# Mutating a nanobody against YceD

The target is the large ribosomal RNA subunit accumulation protein YceD from Tolumonas: MQKVKLPIKIDPVRCAAKRLDYQGIVEAKHMPRLAESSKRIVGDIEATLSLFTDAQGLVVLQGTAEVTLIVECQRCSGEFEYHCKAAFSYTPLLKNTIEDELPESYELVELDENGEFDLNELLEDELILSMPIVAMHPEDECPMAGAQMTWGEINPADERPNPFAVLTSLKRK

The starting binder is a 115-residue nanobody: QVQLVESGGALVQPGGSLRLSCAASGFLFLIYRSRWYRQAPGKEREWVAGMRRFSGSTSYEDSVKGRFTISRDDARNTVYLQMNSLKPEDTAVYYCNVRRGPSYWGQGTQVTVSS

Backbone model:
């Protein structure tokens, strides 16, 4: 059965008033940053989105996104499939929004001049954030499973990388 | 531990320009949505500009659109607000903000537009 393509732009206030639910896909071609964060995207992004008003009277857009990615294992350098899943809750930034009163579980999303947000960008951001910092095969699927990782040789002169070099590089640029 | 420090607020004449800075420690602006807010005396804090994580796509409140520009320097882990064509109505304390779960705020920097 063919999946329905999700709209690119959504008016969350209007949709929440109607208690709309969406289930469908976003084509991988609309996810260029996700594609650059992996070796490639397999198939399309599957997503759900519910828009409603919560008990506090806040407009909520709540949903999930998932996609299969090809990523490089940092242990063996081989490629493998990673099943990327994200769940999220957002409330739109409105003129009467008081940020410090929002539940911590709600992220904020800004609306454009038409009172709409871009669903593709929102889903892409959430999927990128759900990716592992260090991708590795499951232990039972990696040819290097159980192998001790070597950080290069321990040099007797001990010119090890400075653990604070990251802070220095941020400062310089 | 997340810390945000704003700077660059000053007294300027109408029509003038300022550049505000927000330096961060304990996190990277690249992976957080960053926002500028302002609060005039006796008023609620209001959103001014925002920048999406990763792409750096920007958005602006209508009254500042075309005059203010938010930007990010990932190498310095700093967010900026360039404010041009300043008006007396822009007088406020400006706050840098990030949100992922809790919200984090800086101490604010005072901008005063007066002749």
């Amino acid at each position: 059965m063919q999946k329905v393509k999700l709209p690119i732009k959504i008016d969350p206030v209007r949709c929440a008033a109607k208690r709309l639910d969406y289930q469908g896909i976003v084509e991988a071609k609309h996810m260029p940053r996700l594609a650059e964060s992996s070796k490639r995207i397999v198939g399309d992004i599957e997503a759900t989105l519910s828009l409603f008003t919560d008990a506090q009277g806040l407009v909520v857009l709540q949903g999930t996104a998932e996609v299969t990615l090809i990523v490089e294992c940092q242990r063996c350098s081989g490629e493998f499939e990673y099943h990327c899943k994200a769940a999220f809750s957002y409330t739109p930034l409105l003129k009467n929004t008081i940020e410090d009163e929002l539940p911590e579980s709600y992220e904020l999303v800004e609306l454009d001049e038409n009172g709409e947000f871009d669903l593709n960008e929102l889903l892409e951001d959430e999927l990128i954030l759900s990716m592992p910092i260090v991708a590795m095969h499951p232990e039972d699927e990696c040819p290097m499973a159980g192998a001790q990782m070597t950080w290069g040789e321990i040099n007797p002169a001990d010119e090890r990388p400075n653990p604070f070099a990251v802070l220095t590089s941020l400062k310089r640029k | 531990q997340v810390q945000l420090v704003e700077s660059g607020g000053a007294l300027v004449q109408p029509g003038g320009s300022l550049r505000l800075s927000c330096a961060a420690s304990g996190f990277l602006f690249l992976i957080y949505r960053s926002r500028w807010y302002r609060q005039a005396p006796g008023k609620e804090r209001e959103w001014v500009a925002g920048m999406r994580r990763f792409s750096g796509s920007t958005s602006y409140e209508d009254s500042v659109k075309g005059r203010f520009t938010i930007s990010r320097d990932d190498a310095r882990n700093t967010v900026y607000l360039q404010m041009n064509s300043l008006k007396p109505e822009d007088t406020a304390v400006y706050y840098c903000n990030v949100r992922r779960g809790p919200s984090y705020w800086g101490q604010g920097t005072q901008v005063t537009v007066s002749s």

Residues are numbered sequentially along each chain, not by an antibody scheme. All structures and changes in binding are computed, not measured.

The site is strongly acidic. The target offers E99 and D100 on one helix, a loop and strand leading through E107 and L108 to E110, and another helix carrying E121, D125, E126, I128 and L129. The nanobody meets these with several arginines from its CDRs, with F54, and with framework residues Y37, W47 and W105. Each variant is built on and compared with the incumbent, the best design so far.

## L28->M, R100->G and G101->I

With L28->M in CDR1 and R100->G and G101->I in CDR3, predicted binding is sharply reduced. In the incumbent, L28 only grazes target L170, R100 forms salt bridges with target E107 and E126, and the G101 backbone hydrogen-bonds to E107. The variant cannot be placed reliably. Losing the arginine's charge is a plausible cause, but the mutations are not tested separately.

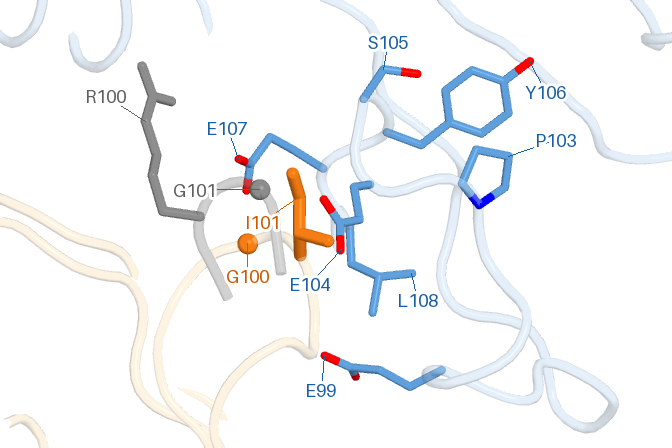
G101->I and R100->G laid onto the earlier pose near target E104, Y106 and E107, with old side chains gray, new ones orange and target residues blue. Each close-up shows one of several predicted models, with close polar atoms joined by dashes; the text goes by what most predictions agree on, which may be fewer bonds.

## R52->Y

R52->Y in CDR2 leaves predicted binding essentially unchanged. The arginine's salt bridge to target E121 gives way to tyrosine packing against the same residue, and binder S57 gains a hydrogen bond to it. These contacts may offset the lost charge pair. The starting design stays.

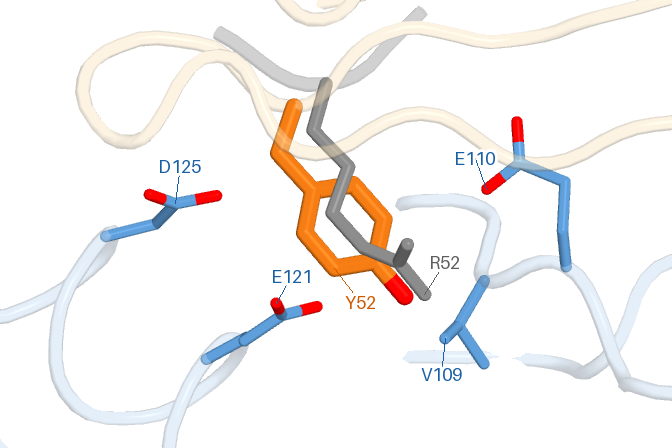
R52->Y beside target E110, E121 and D125.

## L28->Y, F54->L and R100->N

Combining L28->Y in CDR1, F54->L in CDR2 and R100->N in CDR3 reduces predicted binding. Y28 remains peripheral, and L54 keeps the phenylalanine's contacts with target D125, I128 and L129. Neutral N100, however, cannot replace the salt bridges to target E107 and E126, and binder R53 also loses its bridge to E107. Weaker charge pairing is the likeliest explanation.

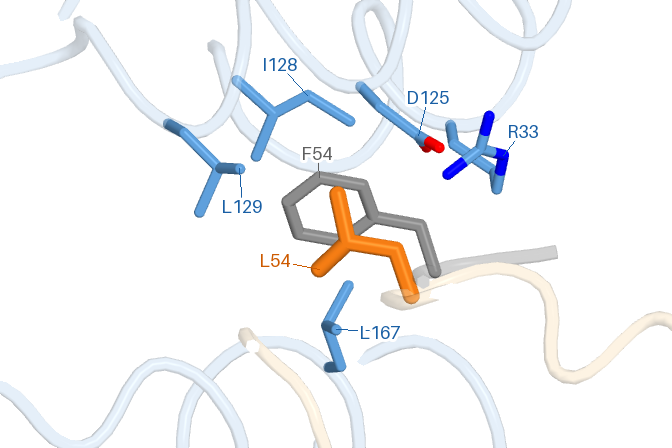
F54->L beside target D125, I128 and L129.

## G50->E

Predicted binding is greatly reduced by G50->E in CDR2. The glycine lies just within reach of target E110, and the variant has no dependable pose. Glutamate adds both bulk and negative charge beside an acidic residue, so crowding, repulsion or both could be responsible.

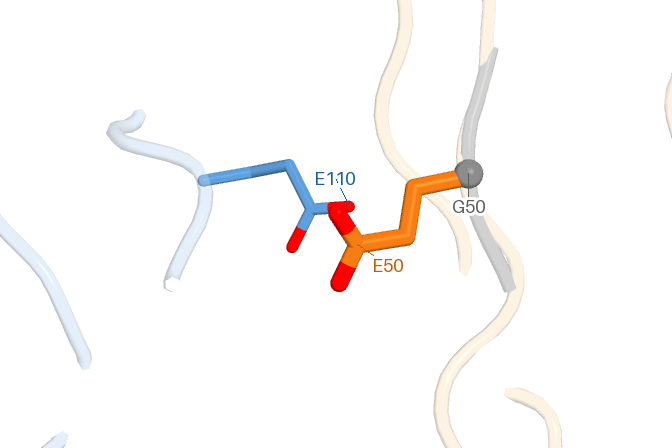
G50->E laid onto the earlier pose near target E110.

## I31->R, R35->K and R100->L

I31->R and R35->K in CDR1, together with R100->L in CDR3, strongly reduce predicted binding. No trustworthy complex emerges. I31 originally only brushes target L129, whereas R35 pairs with target E110, lies against L108 and hydrogen-bonds to its backbone. Lysine keeps the charge but may not bridge these partners as arginine's broad tip does. Leucine at 100 gives up its charge altogether.

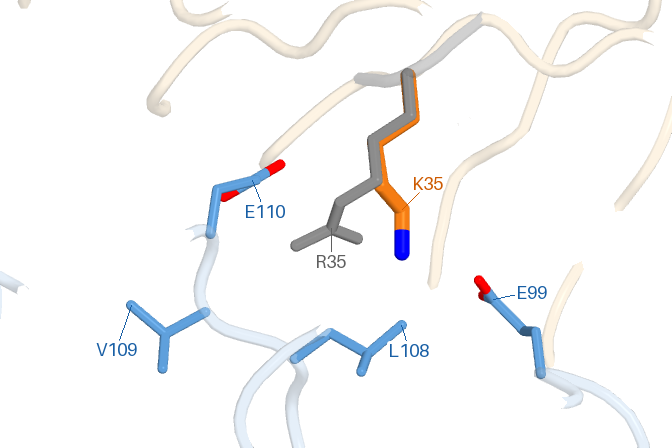
R35->K laid onto the earlier pose near target L108 and E110.

## L28->D, I31->L and G50->L

For L28->D and I31->L in CDR1 with G50->L in CDR2, predicted binding is again much reduced. The original residues make only glancing contacts, and the variant's placement is uncertain. Leucine is uncharged, so a lack of room at position 50 would fit both substitutions tried there, although the added aspartate could also matter.

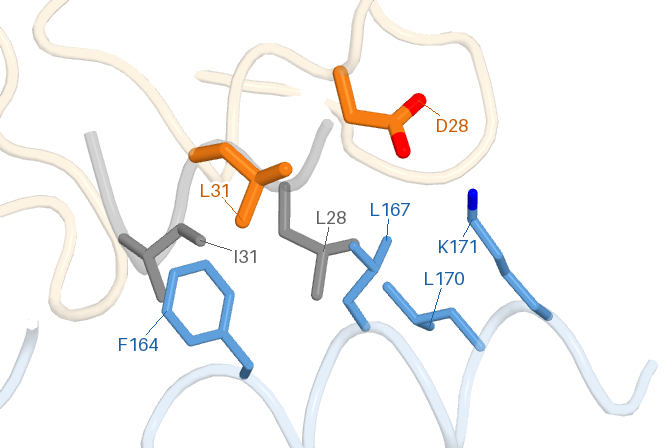
I31->L and L28->D near target F164, L167 and L170.

## R33->L, R53->Y and S59->D

This variant carries R33->L in CDR1 plus R53->Y and S59->D in CDR2, and its predicted binding is heavily reduced. It removes the arginines that pair with target E110, E107 and E126, and adds an aspartate where serine skirts E110. That overall shift toward negative charge may suit the acidic site poorly, but no credible pose is available to single out a cause.

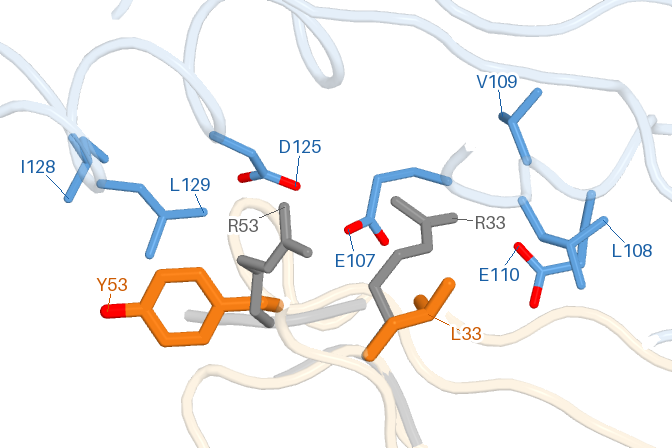
R53->Y and R33->L laid onto the earlier pose near target E107, E110, D125 and L129.

## S57->K

S57->K in CDR2 reduces predicted binding. Serine has little contact with target E121, while lysine lies against it and forms a salt bridge. Elsewhere, though, binder R100 loses its bridges to target E107 and E126, and binder N97 loses its hydrogen bond to target E99. A favorable local pair seems to come at the expense of CDR3's fit.

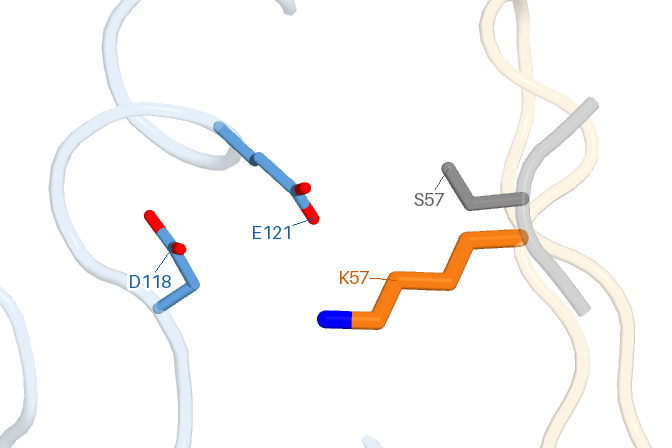
S57->K beside target D118 and E121.

## R53->P

With R53->P in CDR2, predicted binding is improved. The arginine's salt bridges to target E107 and E126 disappear, as does the bridge from binder R100 to E107. Proline keeps contact with target D125, and its backbone accepts a hydrogen bond from target R33. Binder Y32 now meets target L129, and binder S57 bonds to target E121.

Proline restricts the backbone and may hold CDR2 in a shape worth more than the lost charge pairs. This variant becomes the incumbent.

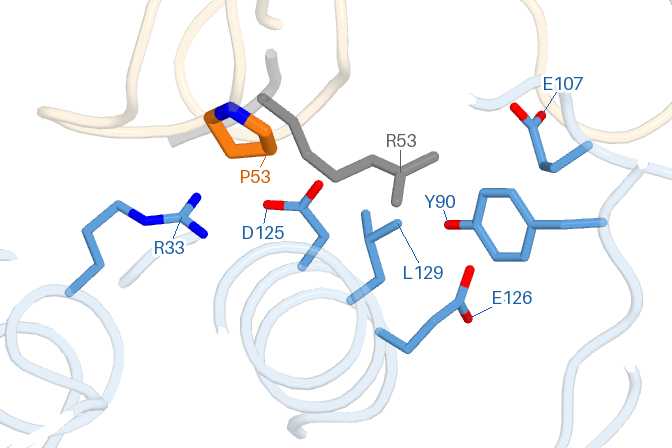
R53->P among target R33, E107, D125, E126 and L129.

## I31->L, F54->L and S57->T

Predicted binding is reduced when I31->L in CDR1 joins F54->L and S57->T in CDR2. Residue 31 trades target P163 and F164 for L129. Residue 54 keeps target I128 and gains L129, but lets go of target R33 and P163. T57 loses the serine's hydrogen bond to target E121, and the backbone bond from binder P53 goes too. These losses may add up, with no one mutation clearly to blame.

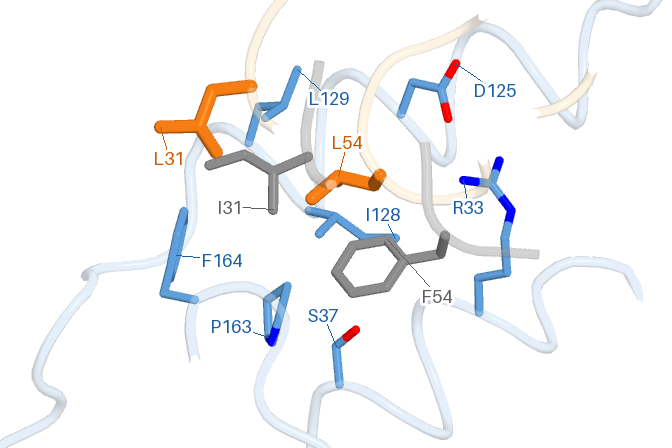
F54->L and I31->L near target I128, L129, P163 and F164.

## R33->N

R33->N in CDR1 improves predicted binding. In the incumbent, this binder arginine pairs with target E110 and D125 and bonds to the backbone of L108, whereas asparagine makes no lasting contact. Other binder residues gain packing: L30 with target L167, F54 with L129, and S59 with E110. The shorter side chain may let the surfaces settle together better. N33 joins P53 in the incumbent.

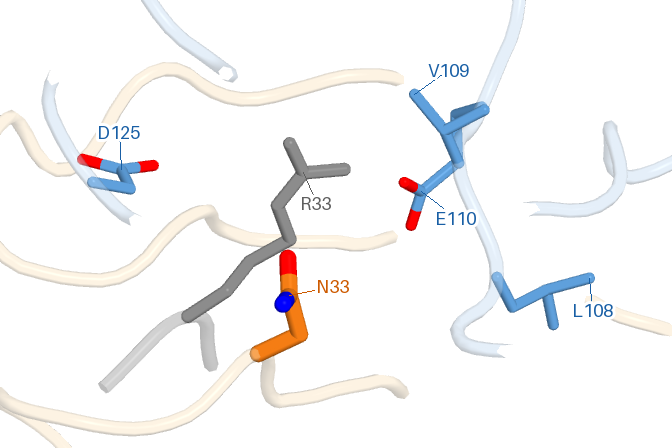
Binder R33->N near target L108, E110 and D125.

## I31->L, F54->L and P102->G

Together, I31->L in CDR1, F54->L in CDR2 and P102->G in CDR3 improve predicted binding. Both leucines make fewer contacts than their predecessors: L31 only skims target L129, and L54 retains target R33 and I128. Binder N33 gains a hydrogen bond to target D125.

Where proline rested against target E104, glycine makes a backbone-to-backbone hydrogen bond, perhaps helped by its flexibility and free amide hydrogen. The same leucines appeared earlier in a losing variant, which points toward G102, but the background and position 57 also differ. All three mutations are carried forward.

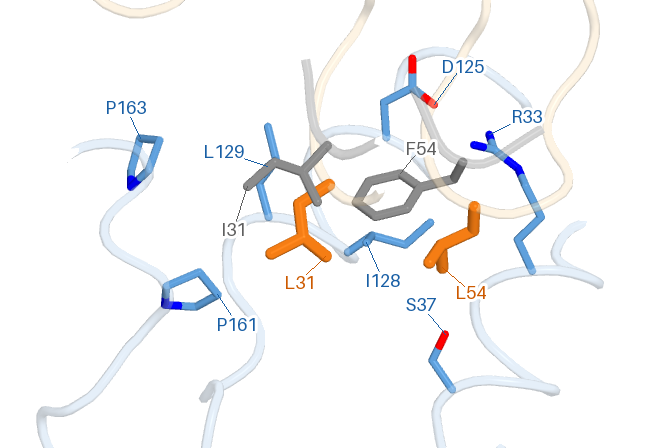
F54->L and I31->L near target R33, I128, L129 and P163.

## F29->L, N33->S and G101->K

Adding F29->L and N33->S in CDR1 and G101->K in CDR3 gives improved predicted binding. Residue 29 has no persistent contact before or after, S33 drops the hydrogen bond to target D125, and K101 keeps the backbone bond to target E107. Elsewhere, binder R52 bonds to target Y90, while binder L31 and L54 settle against target L129 and D125, respectively.

Lysine's charge may suit the acidic surroundings even without a salt bridge, but the contacts do not reveal which mutation helps. This is the new incumbent.

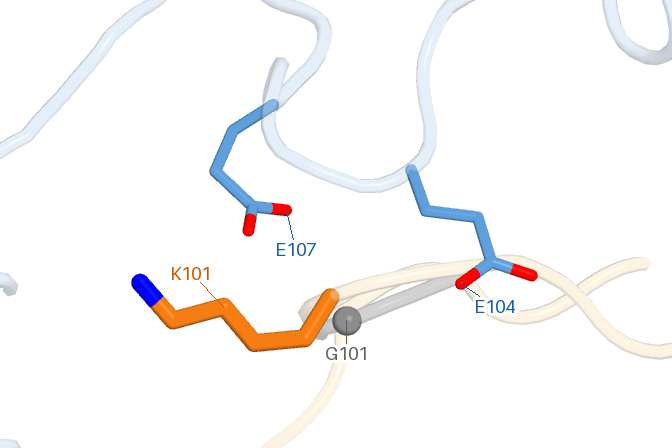
G101->K beside target E104 and E107.

## L31->V, R52->H and N97->G

L31->V in CDR1, R52->H in CDR2 and N97->G in CDR3 leave predicted binding severely reduced. Valine keeps target L129 but misses F164. Histidine bonds to target E121 but loses the arginine's links to Y90 and D125. Glycine gives up contact with target E99, and binder R99 loses its salt bridge there, although binder R35 gains one. Shortening all three side chains probably loosens several parts of the interface at once.

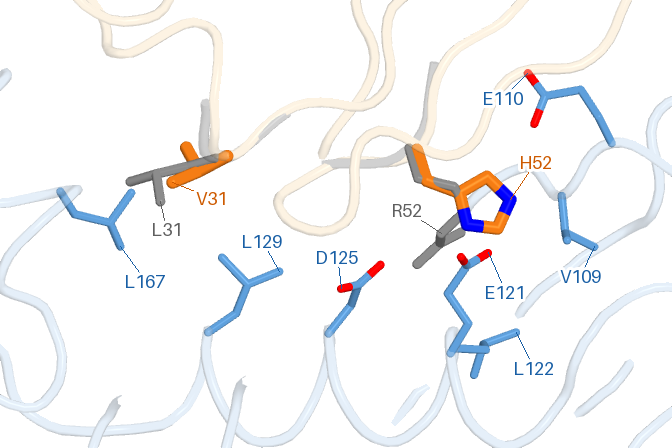
R52->H and L31->V near target E121, D125 and L129.

## P53->R, L54->F and G102->P

Restoring starting residues through P53->R and L54->F in CDR2 and G102->P in CDR3 reduces predicted binding by a wide margin. R53 regains salt bridges to target E107 and E126. However, F54 holds only target L129, where leucine also reached D125, I128 and P163, and P102 cannot donate a backbone hydrogen bond to target E104. The recovered charge pairs apparently do not make up for the poorer fit.

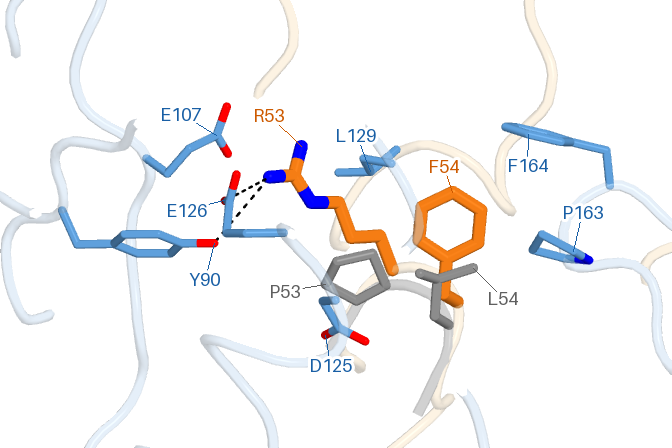
L54->F and P53->R near target E107, D125, E126 and L129.

## L31->R

Predicted binding is about unchanged with L31->R in CDR1. Arginine loses the leucine's contact with target F164, but lies along L129 and hydrogen-bonds to its backbone, seemingly an even trade. This suggests that R31 alone was not the problem in the earlier variant that also changed binder positions 35 and 100. The incumbent stays.

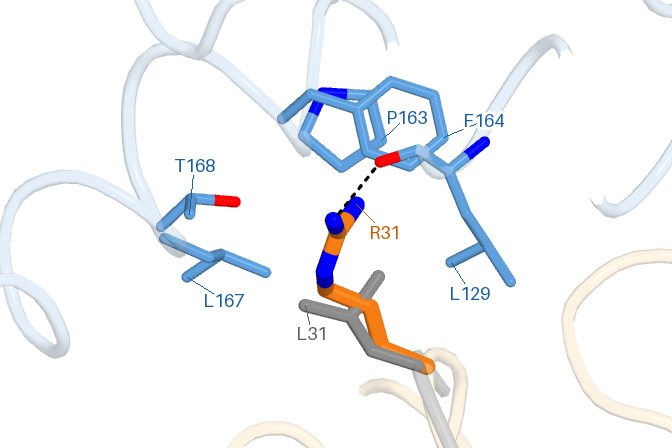
L31->R near target L129, P163 and F164.

## L31->W

L31->W in CDR1 also leaves predicted binding effectively unchanged. Tryptophan keeps the contact with target L129, loses F164 and finds no new partner for its larger ring. The position appears to accept bulk without rewarding it, and leucine is kept.

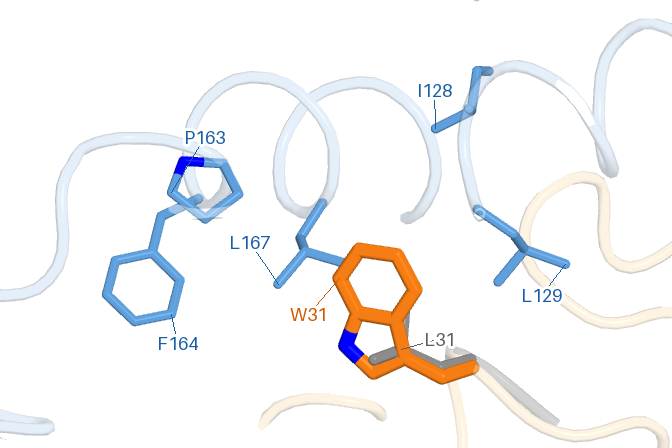
L31->W near target I128, L129 and F164.

## The final design

The best design carries F29->L, I31->L, R33->S, R53->P, F54->L, G101->K and P102->G. Its predicted binding is greatly improved over the start, and its interface is modelled with confidence.

Final sequence: QVQLVESGGALVQPGGSLRLSCAASGFLLLLYSSRWYRQAPGKEREWVAGMRPLSGSTSYEDSVKGRFTISRDDARNTVYLQMNSLKPEDTAVYYCNVRRKGSYWGQGTQVTVSS

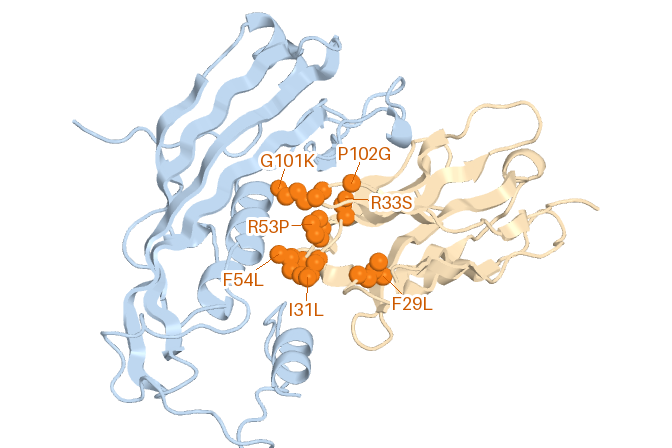
The whole final complex, with the target pale blue, the binder pale orange and side chains that differ from the start as orange spheres.

## What this target wants from a binder

The predictions favor a binder that keeps well-placed arginines against the acidic surface: R35 for target E110 and the L108 backbone, R99 for target E99 and the adjoining loop, and R100 for target E126. Every variant replacing R35 or R100 fares worse, though always alongside other mutations. Binder Y37, N97, S103 and W105 surround target E99, and binder W47 covers target L93 and E110. In CDR3, the favored design has K101 and a flexible G102, whose backbones bond to target E107 and E104.

Along the target helix from E121 to L129, the models favor a compact CDR2, with proline at 53, leucine at 54 in the final context, and serines at 55 and 57 for hydrogen bonds. Binder R52 reaches target Y90 and D125, although tyrosine is tolerated in the starting background. In CDR1, position 33 does better with a small polar residue than with arginine, while position 31 accepts leucine, arginine or tryptophan against target L129.

The predictions argue against enlarging binder G50, introducing acidic residues near target E110, or replacing binder S57 with lysine. Even on this acidic target, a salt bridge appears worthwhile only when the surrounding loops still fit.